Side-chain swaps in a nanobody designed against ORF060

The target was ORF060 from Bacilli, possibly one domain of it: MDTNKLKSKLVYNKIDPSTLLDSLKEKGINISKSSYYKRMRGEVEFSLSEIRSIADILELTPEEIMDIFFN

The starting nanobody, numbered sequentially along its chain, was: QVQLVESGGGLVQAGDSLRLSCAASGRTFYLSATGWFRQALGKEREFVAVIKGIKGRIYYTDSVKGRFTISRDNAKNTVYLQMNSLKPEDTAVYYCARLLFTSRENVGLPGEYDYWGQGTQVTVSS

Computed backbone of the complex, before any changes:
Amino acid sequence: MDTNKLKSKLVYNKIDPSTLLDSLKEKGINISKSSYYKRMRGEVEFSLSEIRSIADILELTPEEIMDIFFN
Amino acid sequence: QVQLVESGGGLVQAGDSLRLSCAASGRTFYLSATGWFRQALGKEREFVAVIKGIKGRIYYTDSVKGRFTISRDNAKNTVYLQMNSLKPEDTAVYYCARLLFTSRENVGLPGEYDYWGQGTQVTVSS
């Protein structure tokens, strides 16, 4: 996973971690702040359902999904 | 918890304008799609307009293009429907609705939407 590209997308769209986690929670995905930061440090992988929901929130193209999560 | 509250409906004459408001709670409002639907007496609920996602992409049903404008104020968590050149056939209960997954292509289908407001009546007399 390219965490710098993911961070860049979040910052560009002005989405802070709390807002992202609230949006994920609405979609049925519950990640604590600490678990989120483990993923952003590369210590834990995002699940496929998490990737799908993040891609929806950020309106990522299939190419961007591959570049960020599956490189 | 998501709440959607419509306001701005009323009785107007043909050719008049009205602005509807849909106020939402919570900080995730702009990350989803917010649409307007309307239901005339004896008819199915039909799509009017939607603004969706962080890019704010907008779609209208053909019968309102050029007359209605949807807009969004993220600071106020509010979506507006500006309705100009109103016709008697625009008479309906207008509902705002929220769709959490913005990647859906069928934004015109009421069954795709996750949350609904209570509706506001718009009546256009000739």

Every structure and binding outcome described here came from computation, and nothing was measured.

The first trial was R27I/L31S/K55T, and its predicted effect on binding was a large reduction. In CDR1, R27 had formed a salt bridge with target D22 and rested against S18 and T19, while L31 had packed against target I15 and I57. In CDR2, K55 had lain along target E59. The variant could not be placed reliably on the target. Losing a charge pair and a hydrophobic contact together was a plausible cause, but no single swap could be blamed. The starting design remained the parent sequence.

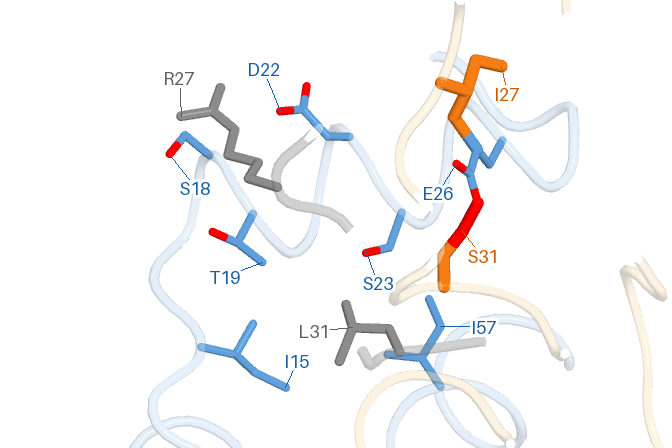
L31S and R27I near target I15, D22 and I57, with old side chains gray, new ones orange and target residues blue. In every panel, a dashed line is a polar contact in that particular model; only those that persist from model to model count as bonds in the text.

The F101W variant, altered in CDR3, was predicted to be the stronger binder. Phenylalanine had packed against target K27 and D56. Tryptophan kept those partners and also reached R52 and S53, so its larger ring probably covered helical surface that the smaller one had left open. This variant became the parent sequence.

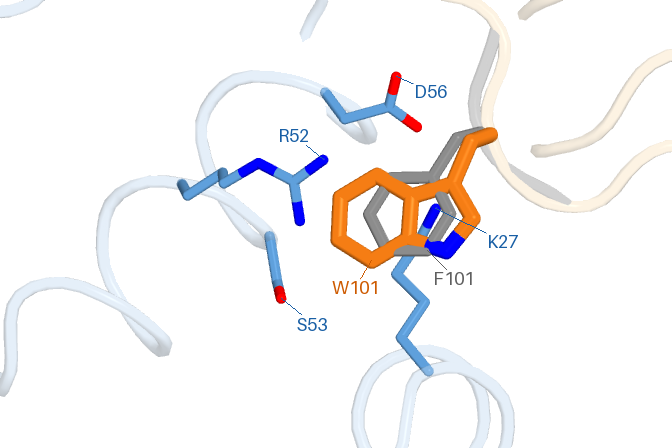
F101W with target K27, R52, S53 and D56.

With L31I, predicted binding deteriorated. Leucine had touched both target I15 and I57, whereas isoleucine touched only I57, and new packing between binder R27 and target D22 did not compensate. The two side chains are equally large, but isoleucine branches nearer the backbone, which suggested that shape mattered at this hydrophobic patch. L31 stayed.

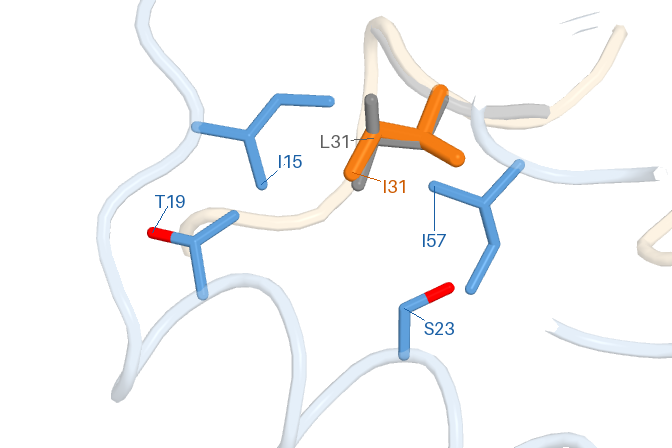
L31I with target I15, T19, S23 and I57.

The next trial, K55A/S103K, reduced predicted binding. Alanine kept the backbone hydrogen bond from position 55 to target E59 but lost lysine's packing there. In CDR3, the new lysine kept the backbone hydrogen bond to target D56, replaced serine's side-chain bond with packing, and bonded to the backbone of target L60. Either loss might have outweighed those additions, and neither swap was kept.

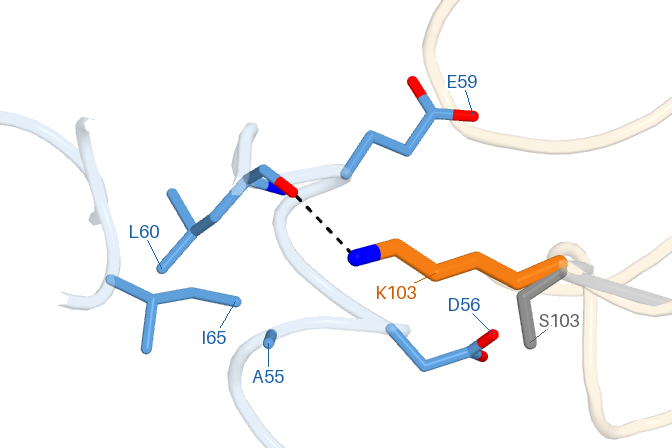
S103K with target A55, D56, E59, L60 and I65.

The K55Y/T102I variant was modelled as a stronger binder than the parent sequence. Tyrosine still packed against target E59, though without the earlier backbone hydrogen bond. Isoleucine gave up threonine's side-chain hydrogen bonding to target D56, kept the backbone bond, and settled against E59, while binder I54 lost its packing on that residue. Glutamate has a short hydrocarbon stretch below its charged tip, and covering it may have been worth more than the lost bonds. Both swaps were carried forward, with their separate contributions unknown.

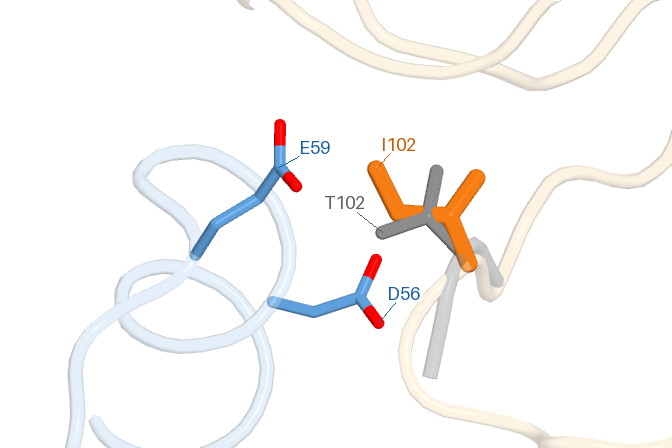
T102I with target D56 and E59.

For S103Q, predicted binding held steady. Glutamine preserved the backbone hydrogen bond to target D56 and lost serine's side-chain bond. In exchange it packed against D56 and E59 and bonded to the backbone of target A55. The trade appeared to be even, and the parent sequence kept serine.

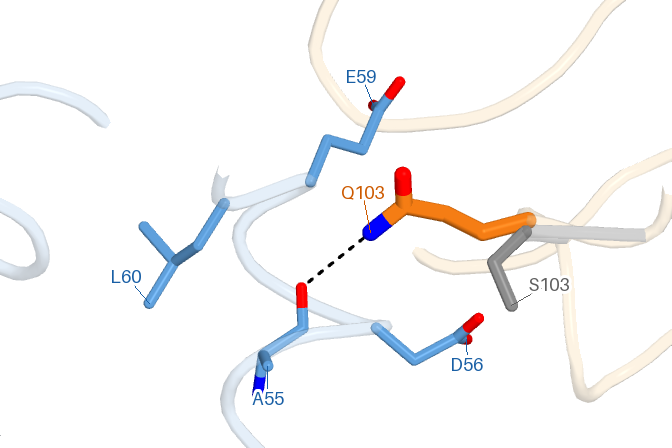
S103Q with target A55, D56, E59 and L60.

The CDR2 swap R57N did essentially nothing to predicted binding. Arginine had formed a salt bridge with target E59, which the shorter, neutral asparagine only grazed. Salt bridges exposed to water often contribute little, and that may have been the case here. Binder R57 was retained.

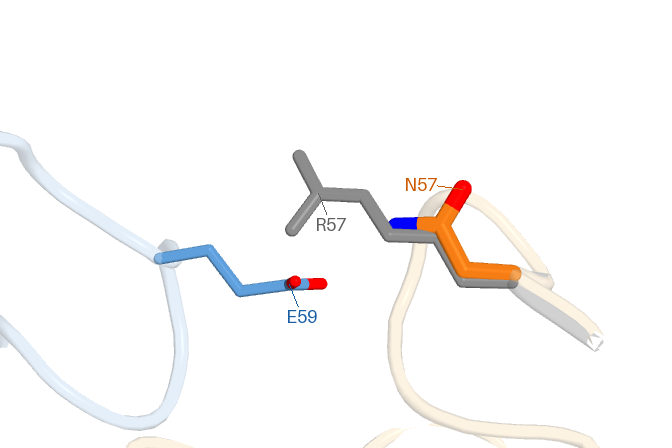
R57N with target E59.

The I102Y variant was predicted to be a far weaker binder. Tyrosine still packed against target E59 and formed hydrogen bonds to the backbone of target D56 and I57, but the bond from its own backbone to D56 disappeared. Making room for the ring may have pulled the CDR3 main chain out of position. Isoleucine stayed.

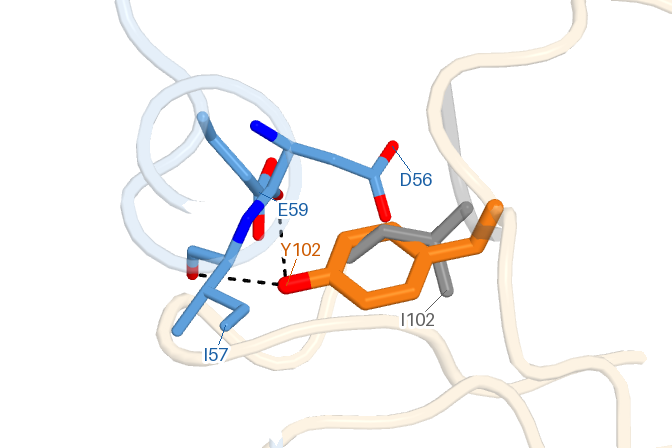
I102Y with target D56, I57 and E59.

The S103T trial left computed binding about where it had been. Threonine kept serine's backbone and side-chain hydrogen bonds to target D56 and added packing against D56 and E59, presumably through its extra methyl group. As with glutamine, more contact brought no clear benefit, so the parent sequence was unchanged.

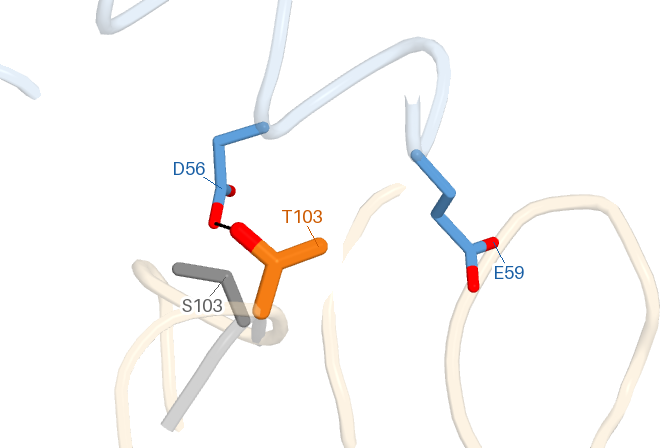
S103T with target D56 and E59.

In CDR1, Y30R improved predicted binding. Tyrosine had only brushed target K14, I15 and T19. Arginine formed hydrogen bonds to the backbone of target N13 and K14, where a helix gives way to a loop. Backbone carbonyls at such places are often free to accept hydrogen bonds, which would suit a long, flexible donor. R30 joined the parent sequence.

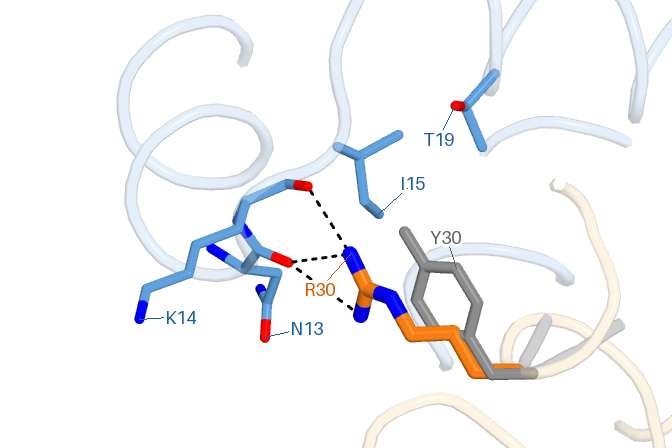
Y30R with target N13, K14, I15 and T19.

The T28F/R57H variant came out as a much weaker binder in the predictions. Phenylalanine packed against target D22, S23 and E26, as threonine had, but lacked the hydroxyl that had bonded to E26. Binder R27 also lost its packing against target T19. Position 57 scarcely met target E59 with either arginine or histidine. The contacts made T28F the likelier cause, although it was not tested alone, and both swaps were dropped.

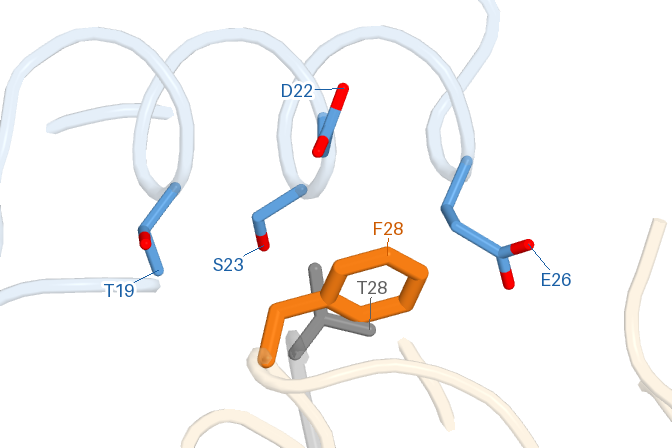
T28F with target T19, D22, S23 and E26.

With G53L, predicted binding deteriorated sharply. This CDR2 glycine had made only slight contact with target E59, and the leucine variant yielded no dependable model of the complex, so the contacts could not explain the result. Glycine fits tight spaces and permits unusual backbone angles, and the loop may have needed either property. G53 stayed.

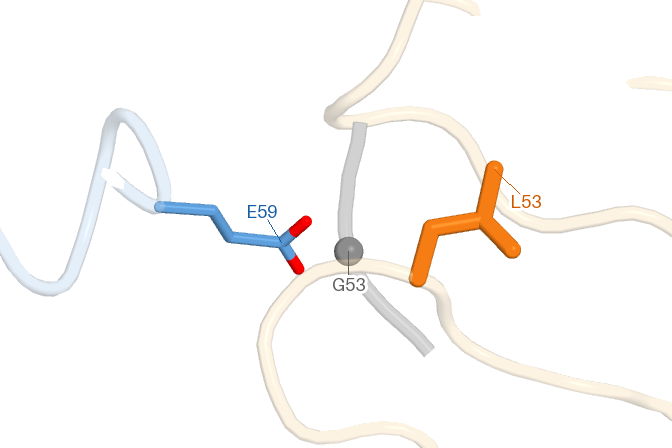
G53L with target E59.

The combination L31I/W101F/I102G greatly reduced predicted binding. It altered the leucine against target I15 and I57, shrank the ring spanning target K27, R52, S53 and D56, and removed an isoleucine that lay against target E59. No trustworthy arrangement of the two proteins emerged. Isoleucine at 31 and phenylalanine at 101 had each fared worse in earlier single comparisons, so the cost of glycine could not be separated out. The parent sequence stood.

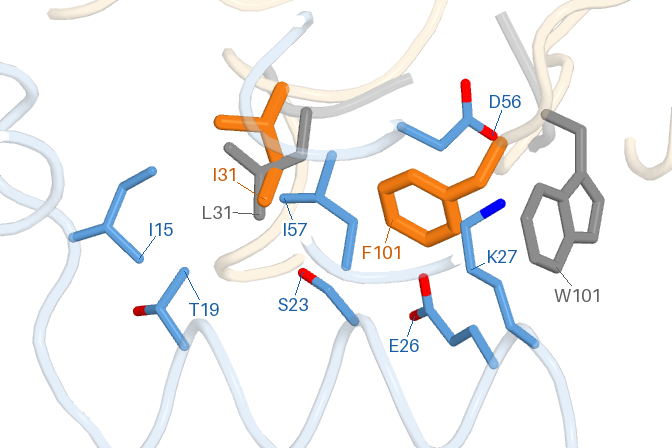
W101F and L31I with target I15, K27, D56 and I57.

The L100T/S103Q/E112D variant, altered only in CDR3, was predicted to be the stronger binder. Threonine, like leucine, packed against target E26 and made a backbone hydrogen bond to target K27. Glutamine again traded serine's side-chain bond for packing on target D56 and E59 and kept the backbone bond to D56, this time bonding to the backbone of both target A55 and L60. Position 112 had no lasting contact with the target before or after. Since S103Q alone had been neutral in an earlier parent sequence, the gain could not be assigned to it, and the contacts left the cause unclear. All three swaps were carried forward.

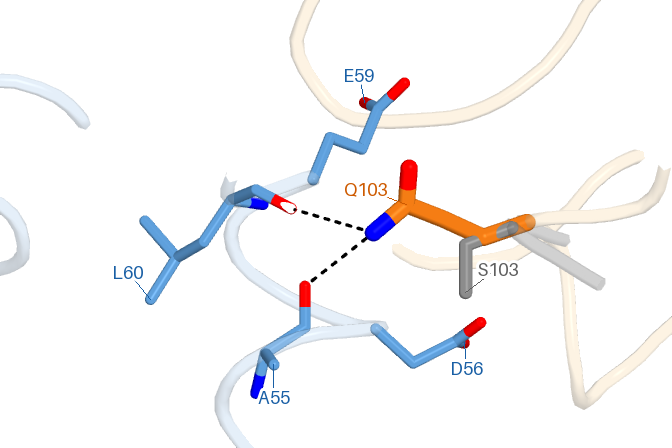
S103Q with target A55, D56, E59 and L60.

For T28V/Y55R/I102T, predicted binding fell steeply. Valine resembles threonine without the hydroxyl, and it lost both the hydrogen bond and the packing with target E26. Arginine at 55 added a salt bridge to target E59, while threonine at 102 regained a hydrogen bond to target D56 but left E59. Elsewhere, binder R27 lost target S18, binder L31 lost target I57, and binder Q103 lost its bond to target A55. The new polar contacts apparently could not offset this broad loosening, and none of the swaps was kept.

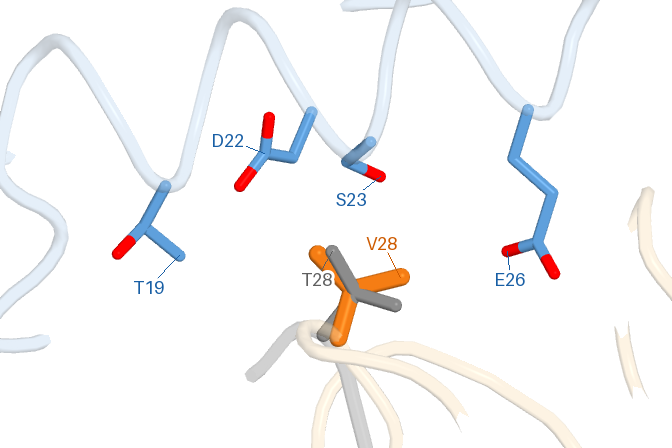
T28V with target T19, D22, S23 and E26.

The R30N swap reduced predicted binding. Arginine's hydrogen bonds to the backbone of target N13 and K14 vanished, and asparagine found no stable contact. Asparagine can also donate hydrogen bonds, so it probably lacked the reach, and perhaps the charge, that served arginine. R30 remained.

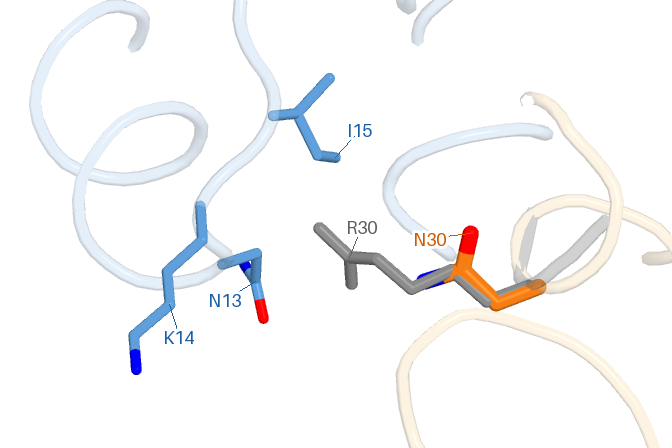
R30N with target N13, K14 and I15.

The I102W variant was expected to bind far more weakly than the parent sequence. Tryptophan lost the backbone hydrogen bond to target D56 and the packing against E59, merely skimming target K27 and D56. Its neighbors suffered too: binder W101 lost target R52 and D56, and binder Q103 lost its bond to target A55. Together with the tyrosine result, this suggested that a large ring here displaced CDR3. Isoleucine was kept.

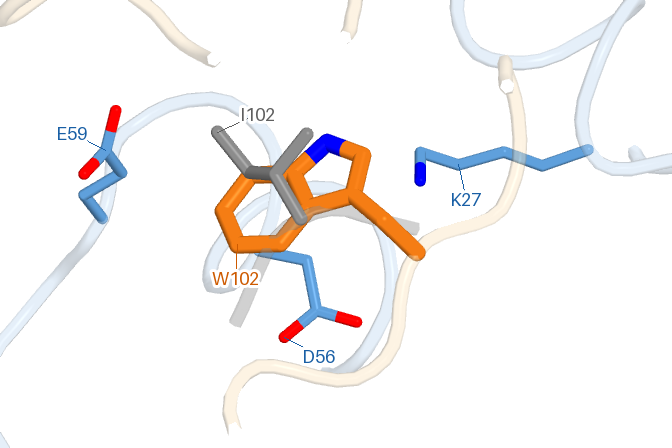
I102W with target K27, D56 and E59.

With T28K/I54K/Q103Y, predicted binding deteriorated greatly. The swaps replaced the threonine bonded to target E26, put a charge where isoleucine had packed against target N13 and L58, and removed the glutamine bonded to the backbone of target A55 and L60. The variant had no reliable predicted placement, and with all three CDRs changed, the damage could not be traced to one. It was discarded.

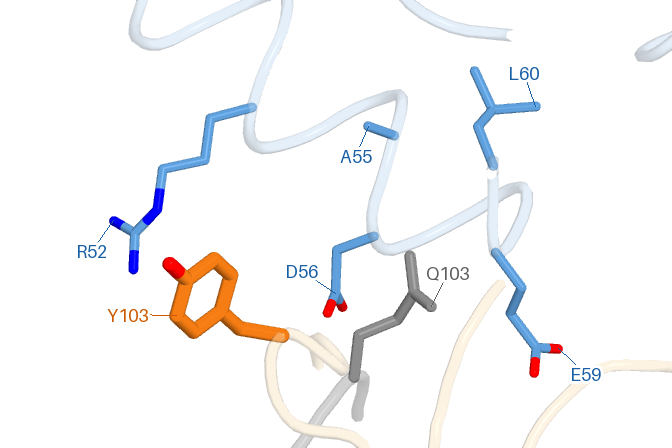
Q103Y, laid onto the earlier design's pose, with target R52, A55, D56, E59 and L60.

The best design overall carried Y30R/K55Y/L100T/F101W/T102I/S103Q/E112D. It was predicted to bind far better than the starting nanobody, and its interface was modelled with confidence.

Its sequence was: QVQLVESGGGLVQAGDSLRLSCAASGRTFRLSATGWFRQALGKEREFVAVIKGIYGRIYYTDSVKGRFTISRDNAKNTVYLQMNSLKPEDTAVYYCARLTWIQRENVGLPGDYDYWGQGTQVTVSS

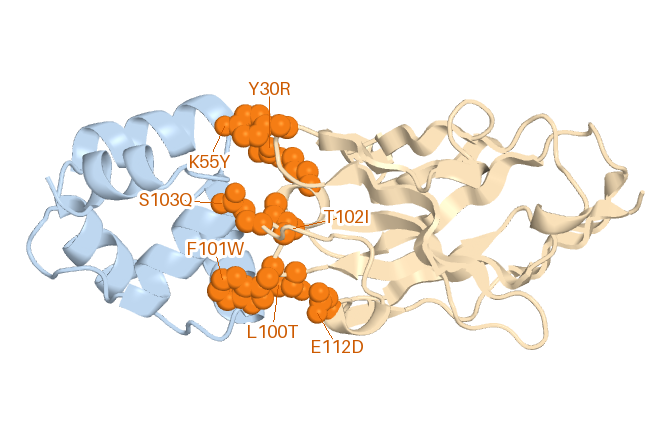
The whole final complex, with the target pale blue, the binder pale orange and side chains that differ from the start as orange spheres.

In CDR1, the predictions favored a long hydrogen-bond donor, arginine, at 30 for the backbone of target N13 and K14, and leucine over isoleucine at 31 for target I15 and I57. The best design also kept salt bridges from binder R27 and R98 to target D22 and E26, and the hydroxyl of binder T28 against E26, though none was tested alone. In CDR2, the predictions favored glycine at 53, with binder I54 retained against target N13 and L58 and binder Y55 against target E59. A salt bridge from position 57 appeared dispensable.

In CDR3, they favored a large aromatic, tryptophan, at 101 across target K27, R52, S53 and D56, followed by a compact hydrophobic residue, isoleucine, at 102 against target E59. Position 103 accepted serine, threonine or glutamine, each preserving its backbone hydrogen bond to target D56. They argued against large rings at 102, bulk at 53 and a short side chain at 30, and for side chains that fit the surface while leaving the CDR3 backbone bonded to target D56.